The starting design is a 115-residue nanobody, modelled with all three CDR loops against its target, the 5-methyltetrahydrofolate:corrinoid/iron-sulfur protein co-methyltransferase from Eubacteriales.

Starting binder: QLQLVESGGGLVQAGGSMRLSCAASRNIIQYLVGWHRQAPGKQRELVAKIFGTVANYADSVKGRFTISRDNTKNTVYLQMNSLKVEDTAVYYCAAGYILFESEYWGQGTQVTVSS

Target: MIIIGEKINGAIPSVREAIAKKNADLIRQRAIAQTGAGAHYIDCAPSTAPSLEYDAMVWLIGLIQEVTDTPVSIDSPDAKLLARIIGEGRLQKPGMVNSVNEEGDKCETIFPLIAGTEWNVLGLTCDKEGIPAQVDKKLDIAKRIIDKAVKYGVALDHLHIDPCVMALSTMPSSMKDFEQCIVGIHEYAPEVKVTGAISNISYEMPARKYINANCMAYAIRAGLDSAIMDPCNVDMMSTIYACEALCMIDKGGRKYNRAYRKGLIGKQK

Computed backbone of the complex, before any changes:
């Protein structure tokens, strides 16, 4: 499982305040913690007003790269800002672009810049009408993004499709739909990675950790390749390692046993 | 940080229609957006919510109100038809980034339905 660490995002009140007040220590500490917990990418989302977003992104990228070699996922709805960050060489190594979709020209803006590189890119199954509710419409958008990746020469194993998991409180069929999207995307393009923000499933529900853990388990069994999540969430990490052992991804549970010995999973104090 | 600005409120006769707008300061495609209302002396209540293309409504407004969004304008709408005096309230737009349970609120817009 590829883990994209979600905890440097201005939508989080403490991070929003850190950006506004230039509290660099909080940002550095979160980058260190996410690397130590096993993140493969550190997501970097200013989530500011558009006029502040470029400066905040550059500031956050700088702080992350001061304290860890973990690749950065640059997260913005503004594809031109992301293209600018890539073109200015702000990252010390290829990262992840979070994200493109089928609204406007985002794929046409980003894919030429990353084709032939080690950059990964996240594609959301949404367009100008928003996130569709229907599996077949999500799959149609995914196919369009995949076909554009082929057209521009983006390696399909660098593309992560996010079928935009909906909350059960909004869409009762959400888990079944998510599984069908995972399978359907892999049937269309076996090399493409499928990803998701798993905790979305339990929004507005009590005791969310139980639903989140089972959603992750069903998703891994269906073929989930990466996840945007808190790598410091021991319950979720424990679920991932357990499910990978059960699904024979981690044959013999060697990674599971090692993660326990390192204190990465199991109950922590 | 996300800022939300409501508009479109005012005075309307019972049986009339009105459309409220909630303009967001940035892209809200991954947000759950809702309209809430608070009548004098009452608790604030959810009226409608939308995530992606999926909408949910309070029973008191179902069939009369429609929530919609235009993601190219970062705007969510509440179309209110067949208005009743009981719909008189301050209407608030709220957006939640569901991954982190972060909520943002507008300042509200007054809707007054006269008999």
């Amino acid at each position: 499982m590829i883990i994209i660490g979600e905890k440097i995002n201005g939508a989080i009140p403490s991070v929003r305040e850190a950006i506004a007040k230039k509290n660099a220590d909080l940002i550095r500490q979160r980058a260190i913690a996410q690397t130590g917990a096993g993140a493969h990418y550190i997501d970097c989302a200013p989530s500011t007003a558009p006029s502040l977003e470029y400066d905040a992104m550059v500031w956050l990228i700088g702080l992350i790269q001061e304290v860890t070699d973990t690749p950065v996922s640059i997260d913005s709805p503004d594809a031109k800002l992301l293209a600018r960050i890539i073109g200015e060489g702000r990252l010390q190594k290829p990262g992840m672009v979070n994200s493109v979709n089928e609204e406007g020209d985002k794929c046409e803006t980003i894919f030429p810049l990353i084709a032939g590189t080690e950059w990964n890119v996240l594609g959301l199954t949404c367009d100008k009408e928003g996130i569709p509710a229907q599996v077949d419409k999500k799959l149609d958008i995914a196919k369009r993004i995949i076909d554009k990746a082929v057209k521009y020469g983006v390696a399909l194993d660098h593309l992560h499709i996010d079928p935009c998991v909906m909350a059960l409180s909004t869409m009762p069929s959400s888990m079944k739909d998510f599984e069908q999207c995972i399978v359907g995307i892999h049937e269309y393009a076996p090399e493409v990675k499928v990803t998701g923000a798993i905790s979305n499933i339990s929004y507005e529900m009590p005791a969310r950790k139980y639903i989140n853990a089972n959603c992750m388990a069903y998703a891994i069994r269906a073929g989930l390749d990466s996840a945007i999540m808190d790598p410091c969430n021991v319950d979720m990490m424990s679920t991932i390692y357990a499910c990978e052992a059960l699904c024979m991804i981690d044959k013999g549970g060697r990674k599971y046993n090692r993660a326990y010995r390192k204190g990465l999973i199991g109950k922590q104090k | 940080q996300l800022q939300l600005v409501e508009s479109g409120g005012g005075l309307v006769q019972a049986g009339g229609s009105m459309r409220l707008s909630c303009a967001a300061s940035r892209n809200i495609i991954q947000y759950l957006v809702g309209w809430h209302r608070q009548a004098p002396g009452k608790q604030r209540e959810l009226v409608a919510k939308i995530f992606g293309t999926v909408a949910n409504y309070a029973d008191s407004v179902k069939g009369r109100f429609t929530i919609s969004r235009d993601n190219t304008k970062n705007t969510v709408y509440l179309q209110m038809n067949s208005l009743k005096v009981e719909d008189t309230a301050v209407y608030y737009c709220a957006a939640g980034y569901i991954l982190f349970e972060s909520e943002y609120w507008g300042q509200g817009t007054q809707v007054t339905v006269s008999s």

All structures and effects on binding here are computed estimates, not measurements. Numbering runs sequentially along each chain and follows no antibody scheme.

In the binder's CDR1, R26 hydrogen-bonds to the backbone of target S47 and T48. CDR2 lies against target I131, A133 and M166, and its K49 forms a salt bridge with target E204. CDR3 touches the target's E6, N9, A11 and I12, as well as N200, Y203 and R208. Each variant makes one replacement in the best design so far, called the incumbent, and is compared with it.

Problem: What happens to binding if we go with G52Y?

Solution: Predicted binding gets weaker, and the starting design stays. G52 in CDR2 only grazes target I131 and M166, and with tyrosine there the binder cannot be placed reliably. The ring may lack room, or the loop may need glycine's flexibility.

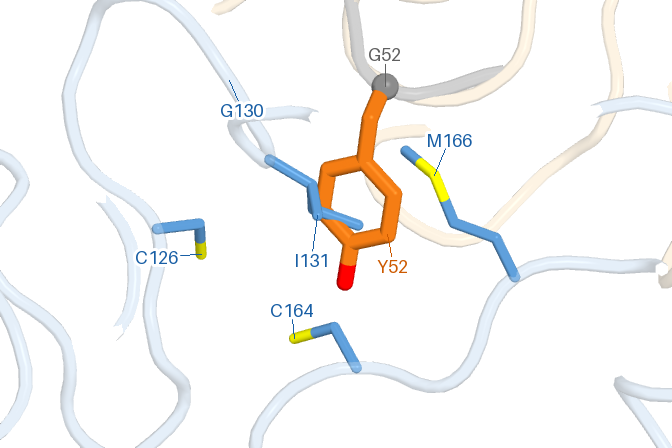
G52Y is laid onto the earlier design's pose, with the old residue gray, the new side chain orange and target residues, including I131 and M166, blue. Only one of the repeated predictions is pictured each time, with dashes for its possible hydrogen bonds; some don't hold up in repeat predictions, and the text doesn't count them.

Problem: Is the interaction with the target likely to be reinforced by F100M?

Solution: No, it is predicted to be undermined, so F100 stays. This CDR3 ring rests against target E6, N9, A11 and I12. The methionine variant has no dependable pose to inspect, but a slender, flexible chain may fill that site less well.

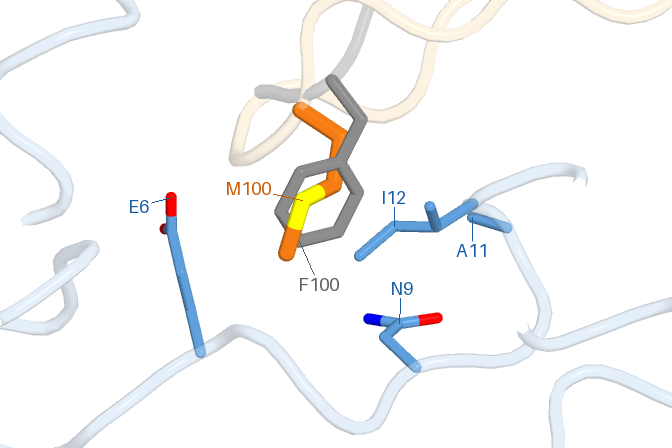
F100M is shown with target E6, N9, A11 and I12.

Problem: Should V54I be avoided?

Solution: Yes, computed binding drops, and the variant is set aside. V54 in CDR2 nestles among target A133, M166, T170 and M171. Isoleucine adds just one carbon, yet the binder's placement becomes uncertain, which suggests a snug site with little spare room.

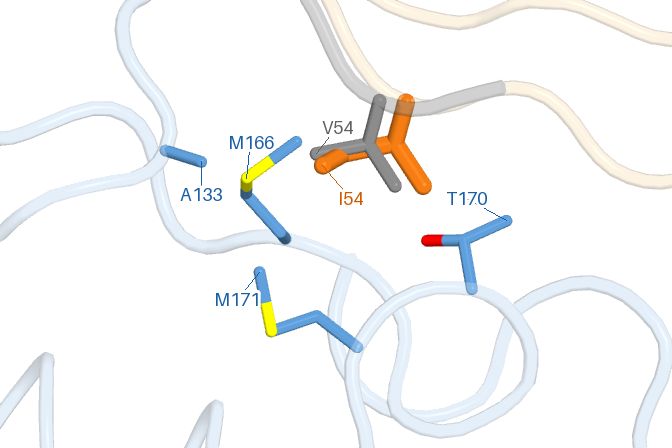
V54I is shown among target A133, M166, T170 and M171.

Problem: Does Y97F hurt the nanobody's binding?

Solution: No, modelled binding is essentially unchanged, and the incumbent stands. Either ring at this CDR3 position lies against target A11, so the hydroxyl seems dispensable. A backbone hydrogen bond between binder Q1 and target S47 disappears at no evident cost.

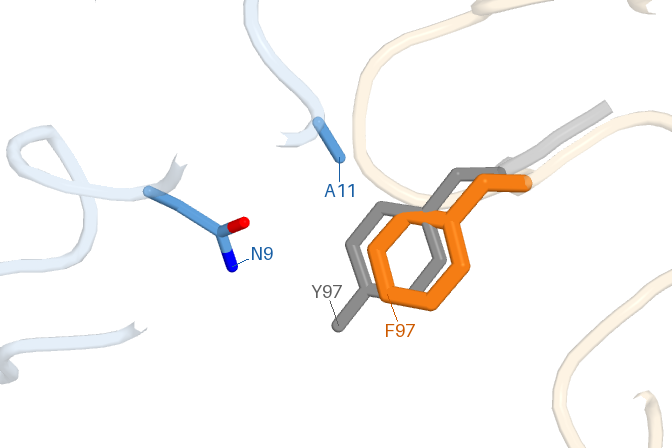
Y97F is shown beside target N9 and A11.

Problem: If we make Q30R, do we lose affinity?

Solution: No, we gain predicted affinity, and this variant becomes the incumbent. Q30 in CDR1 merely brushes target L124, whereas arginine forms a salt bridge with target D75 and a hydrogen bond to N98. Binder Q1 loses its backbone bond to target S47. Reaching those polar groups with a long, positive side chain plausibly helps in this particular design, though the benefit may depend on the rest of the interface.

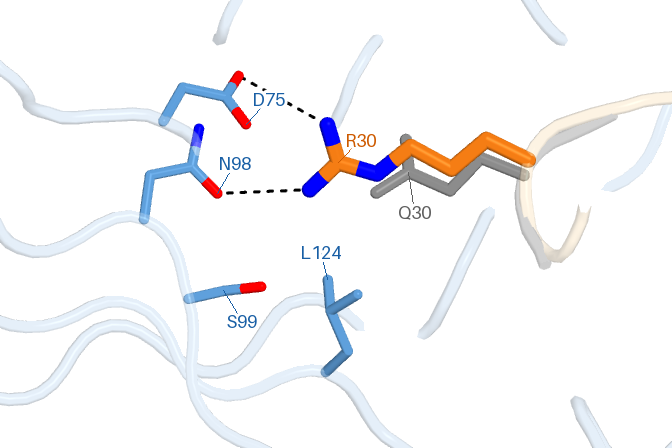
Q30R is shown with target D75, N98, S99 and L124.

Problem: Is L99R expected to be affinity-enhancing or affinity-reducing?

Solution: It is expected to be enhancing, and it joins Q30R in the incumbent. L99 in CDR3 sits against target E6, offering only hydrocarbon to an acidic residue. Arginine keeps that contact, adds a salt bridge to E6 and reaches target I228. It probably suits the site because its tip complements the charge while its long stem still provides packing.

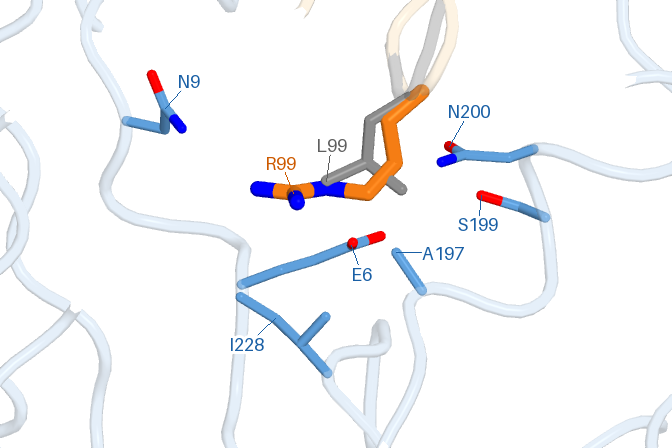
L99R is shown with nearby target residues, including E6, N200 and I228.

Problem: What happens to binding if we go with N56Y?

Solution: It weakens in the prediction, so N56 is retained. This CDR2 asparagine lightly touches target S169 and T170, and tyrosine finds no lasting contact. Elsewhere, binder I29 loses its packing against target I131, while binder R30 gains a hydrogen bond to target S99. The ring may unsettle nearby packing, but the contacts give no clear cause.

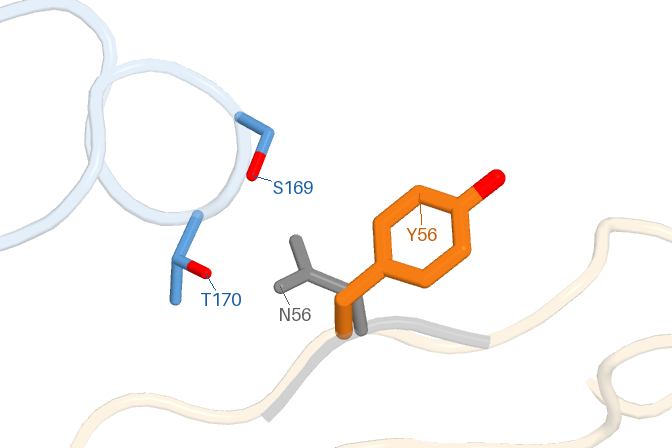
N56Y is shown near target S169 and T170.

Problem: Is the interaction likely to be reinforced by R30S?

Solution: No, it is predicted to be left as is, and the incumbent keeps R30. Serine gives up the links to target D75 and N98 and makes no stable contact of its own. The backbone of binder I98 gains a hydrogen bond to target R208, which may compensate. Alternatively, R30 may matter less now that R99 is present.

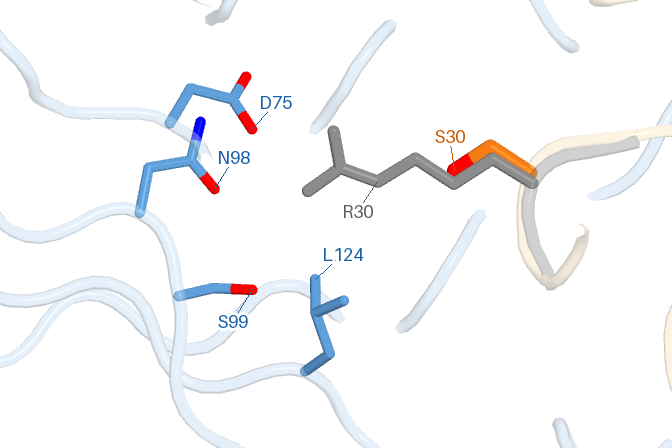
R30S is shown with target D75, N98, S99 and L124.

Problem: Should E101D be avoided?

Solution: Not necessarily; it is computed to be neutral, and E101 stays. The shorter acid in CDR3 preserves the salt bridge to target R208 but no longer touches Y203. The backbones of binder I98 and R99 gain hydrogen bonds to target R208 and S199, respectively, while binder R26 loses its bond to target T48. With the charge pair intact, these shifts seem to balance.

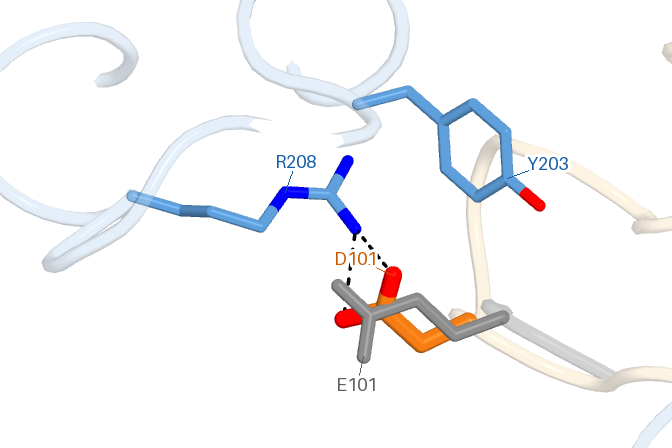
E101D is shown beside target Y203 and R208.

Problem: Does V54Y hurt binding?

Solution: Yes, it hurts predicted binding and is not carried forward. Tyrosine still meets target M166, T170 and M171 and adds a hydrogen bond to the T170 backbone. However, valine's contact with target A133 goes, as does the bond from binder R26 to target T48. Together with V54I, this suggests that the site prefers a compact side chain.

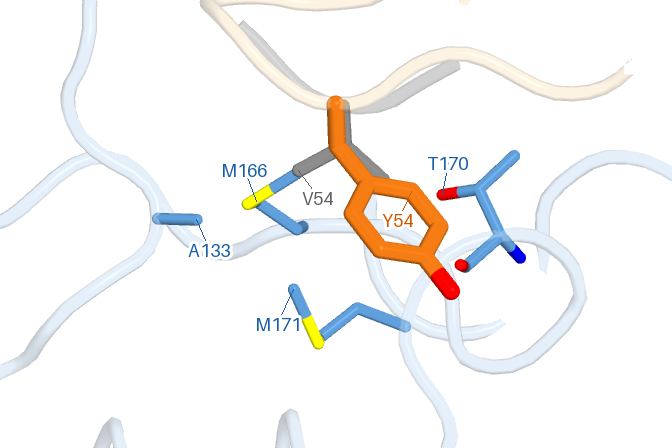
V54Y is shown among target A133, M166, T170 and M171.

Problem: If we make G96V, do we lose affinity?

Solution: No, modelled affinity rises, and the incumbent now carries Q30R+L99R+G96V. Glycine in CDR3 scarcely reaches target Y203, while valine packs against it. A small hydrophobic group next to an aromatic ring is a plausible source of the gain, and valine may also stiffen the loop. Meanwhile, binder R30 adds a hydrogen bond to target S99, and binder E101 loses packing against target R208 but keeps the salt bridge.

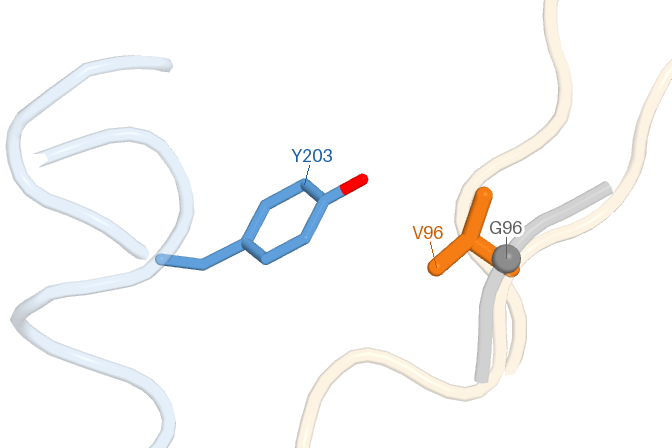
G96V is shown beside target Y203.

Problem: Is T53K expected to enhance or reduce affinity?

Solution: It is expected to do neither, so T53 remains. In CDR2, threonine's side chain hydrogen-bonds to the backbone of target I131 and A133. Lysine exchanges those bonds for packing and a salt bridge with target E129, apparently an even trade. The bond between the binder's backbone and that of target I131 persists.

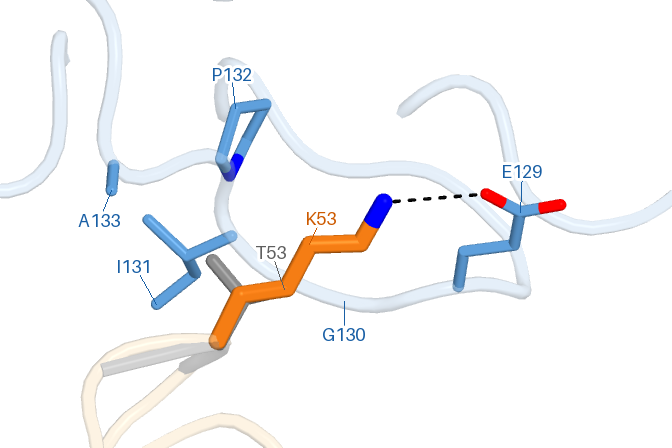
T53K is shown along the target loop from E129 to A133.

Problem: What happens to binding if we go with F100L?

Solution: Very little happens in the prediction, and the incumbent keeps F100. Leucine holds on to target E6, N9 and I12, though not A11. Binder I29 gains contact with target G130, and binder R99 with target A197 and N200, while binder R26 and Y97 lose target P50 and A11, respectively. Aromaticity appears optional here, and branched leucine may mimic the ring's bulk better than methionine does.

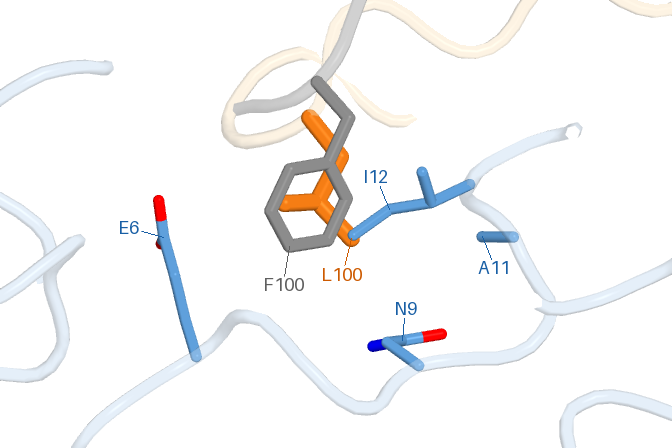
F100L is shown with target E6, N9, A11 and I12.

Problem: Is the interaction likely to be reinforced by R30Q?

Solution: No, the computed interaction stays about level, and R30 is kept. Restoring glutamine removes the bonds to target D75, N98 and S99 and brings packing against L124. Binder N27 gains a hydrogen bond to target E103, and binder I29 meets target G130. These contacts may offset the loss; in any case, arginine's earlier advantage does not recur in this background.

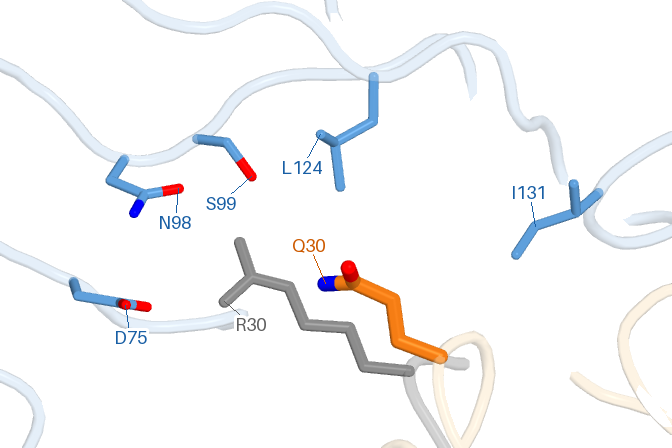
R30Q is shown with target D75, N98, S99, L124 and I131.

Problem: Should F100R be avoided?

Solution: Yes, predicted binding drops sharply, and the incumbent stands. The ring's packing against target E6, N9, A11 and I12 dwindles to a glancing touch on E6. A new contact between binder R99 and target A197 does not make up for it. The site seems to need well-shaped hydrophobic bulk, and with R99 already paired to target E6, another positive charge may have little to gain.

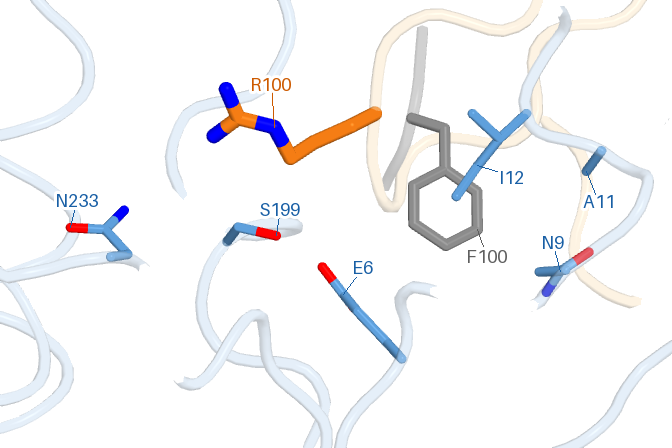
F100R is shown with target residues including E6, N9, A11 and I12.

Problem: Does T53E hurt binding?

Solution: No, binding is modelled as essentially unchanged, and T53 stays. Glutamate loses threonine's side-chain hydrogen bonds but lies against target I131 and P132, and the backbone pairing with I131 survives. Since either charge is tolerated, that pairing may matter more than the side chain.

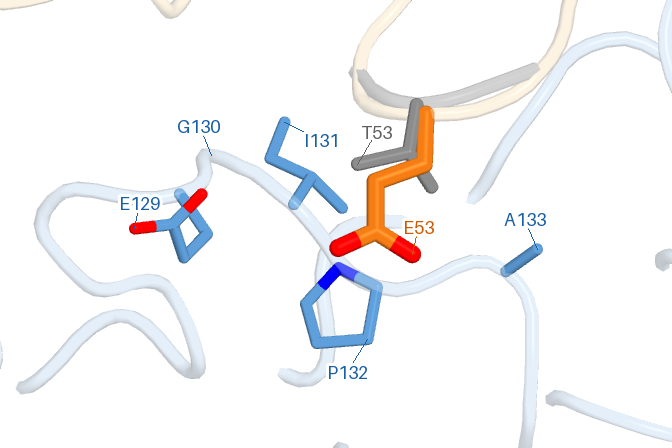
T53E is shown along the target loop from E129 to A133.

Problem: If we make R30N, do we lose affinity?

Solution: No, predicted affinity is kept, and the incumbent is unchanged. Asparagine only skims target L124 and I131, giving up the bonds to D75, N98 and S99. Binder I29 gains packing against target G130, and binder E101 regains it against target R208. As with serine and glutamine, small adjustments elsewhere may absorb the loss.

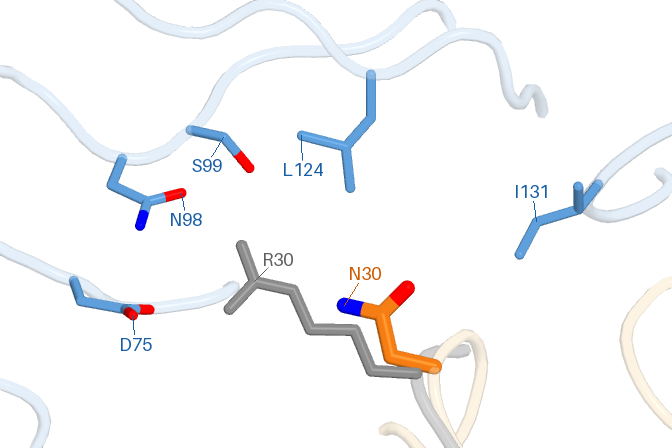
R30N is shown with target D75, N98, S99, L124 and I131.

The best design overall is Q30R+G96V+L99R. It is predicted to bind far better than the starting design, with moderate confidence in the modelled interface.

Final binder: QLQLVESGGGLVQAGGSMRLSCAASRNIIRYLVGWHRQAPGKQRELVAKIFGTVANYADSVKGRFTISRDNTKNTVYLQMNSLKVEDTAVYYCAAVYIRFESEYWGQGTQVTVSS

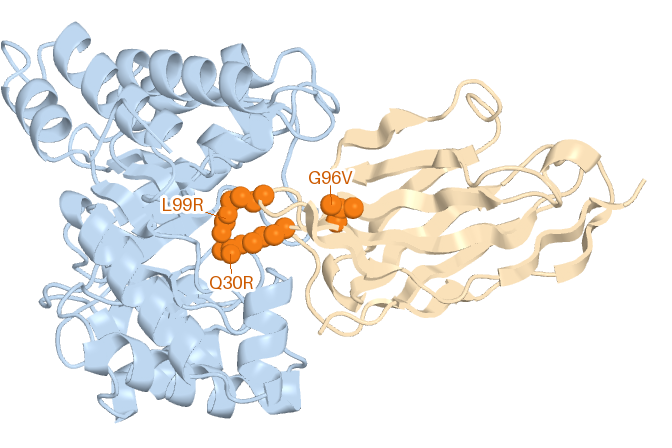
The whole final complex is shown with the target pale blue, the binder pale orange and the side chains from Q30R+G96V+L99R as orange spheres.

Against this target, the predictions favor a CDR3 that combines hydrophobic fit with matched charges. That means valine at binder position 96 against target Y203, arginine at 99 paired with target E6, and phenylalanine or leucine at 100 against target N9 and I12. Either acidic residue serves at binder position 101, opposite target R208.

In CDR2, they favor compact valine at 54 beside target A133 and M166, and glycine over tyrosine at 52. Binder position 53 accepts threonine, lysine or glutamate, each keeping the backbone bond to target I131. In CDR1, arginine at 30 reaches target D75 and helps when first introduced, but serine, glutamine and asparagine do about as well in later designs.

The predictions argue against tyrosine at binder positions 52, 54 and 56, even the small step up to isoleucine at 54, methionine at 100 and, most strongly, arginine at 100.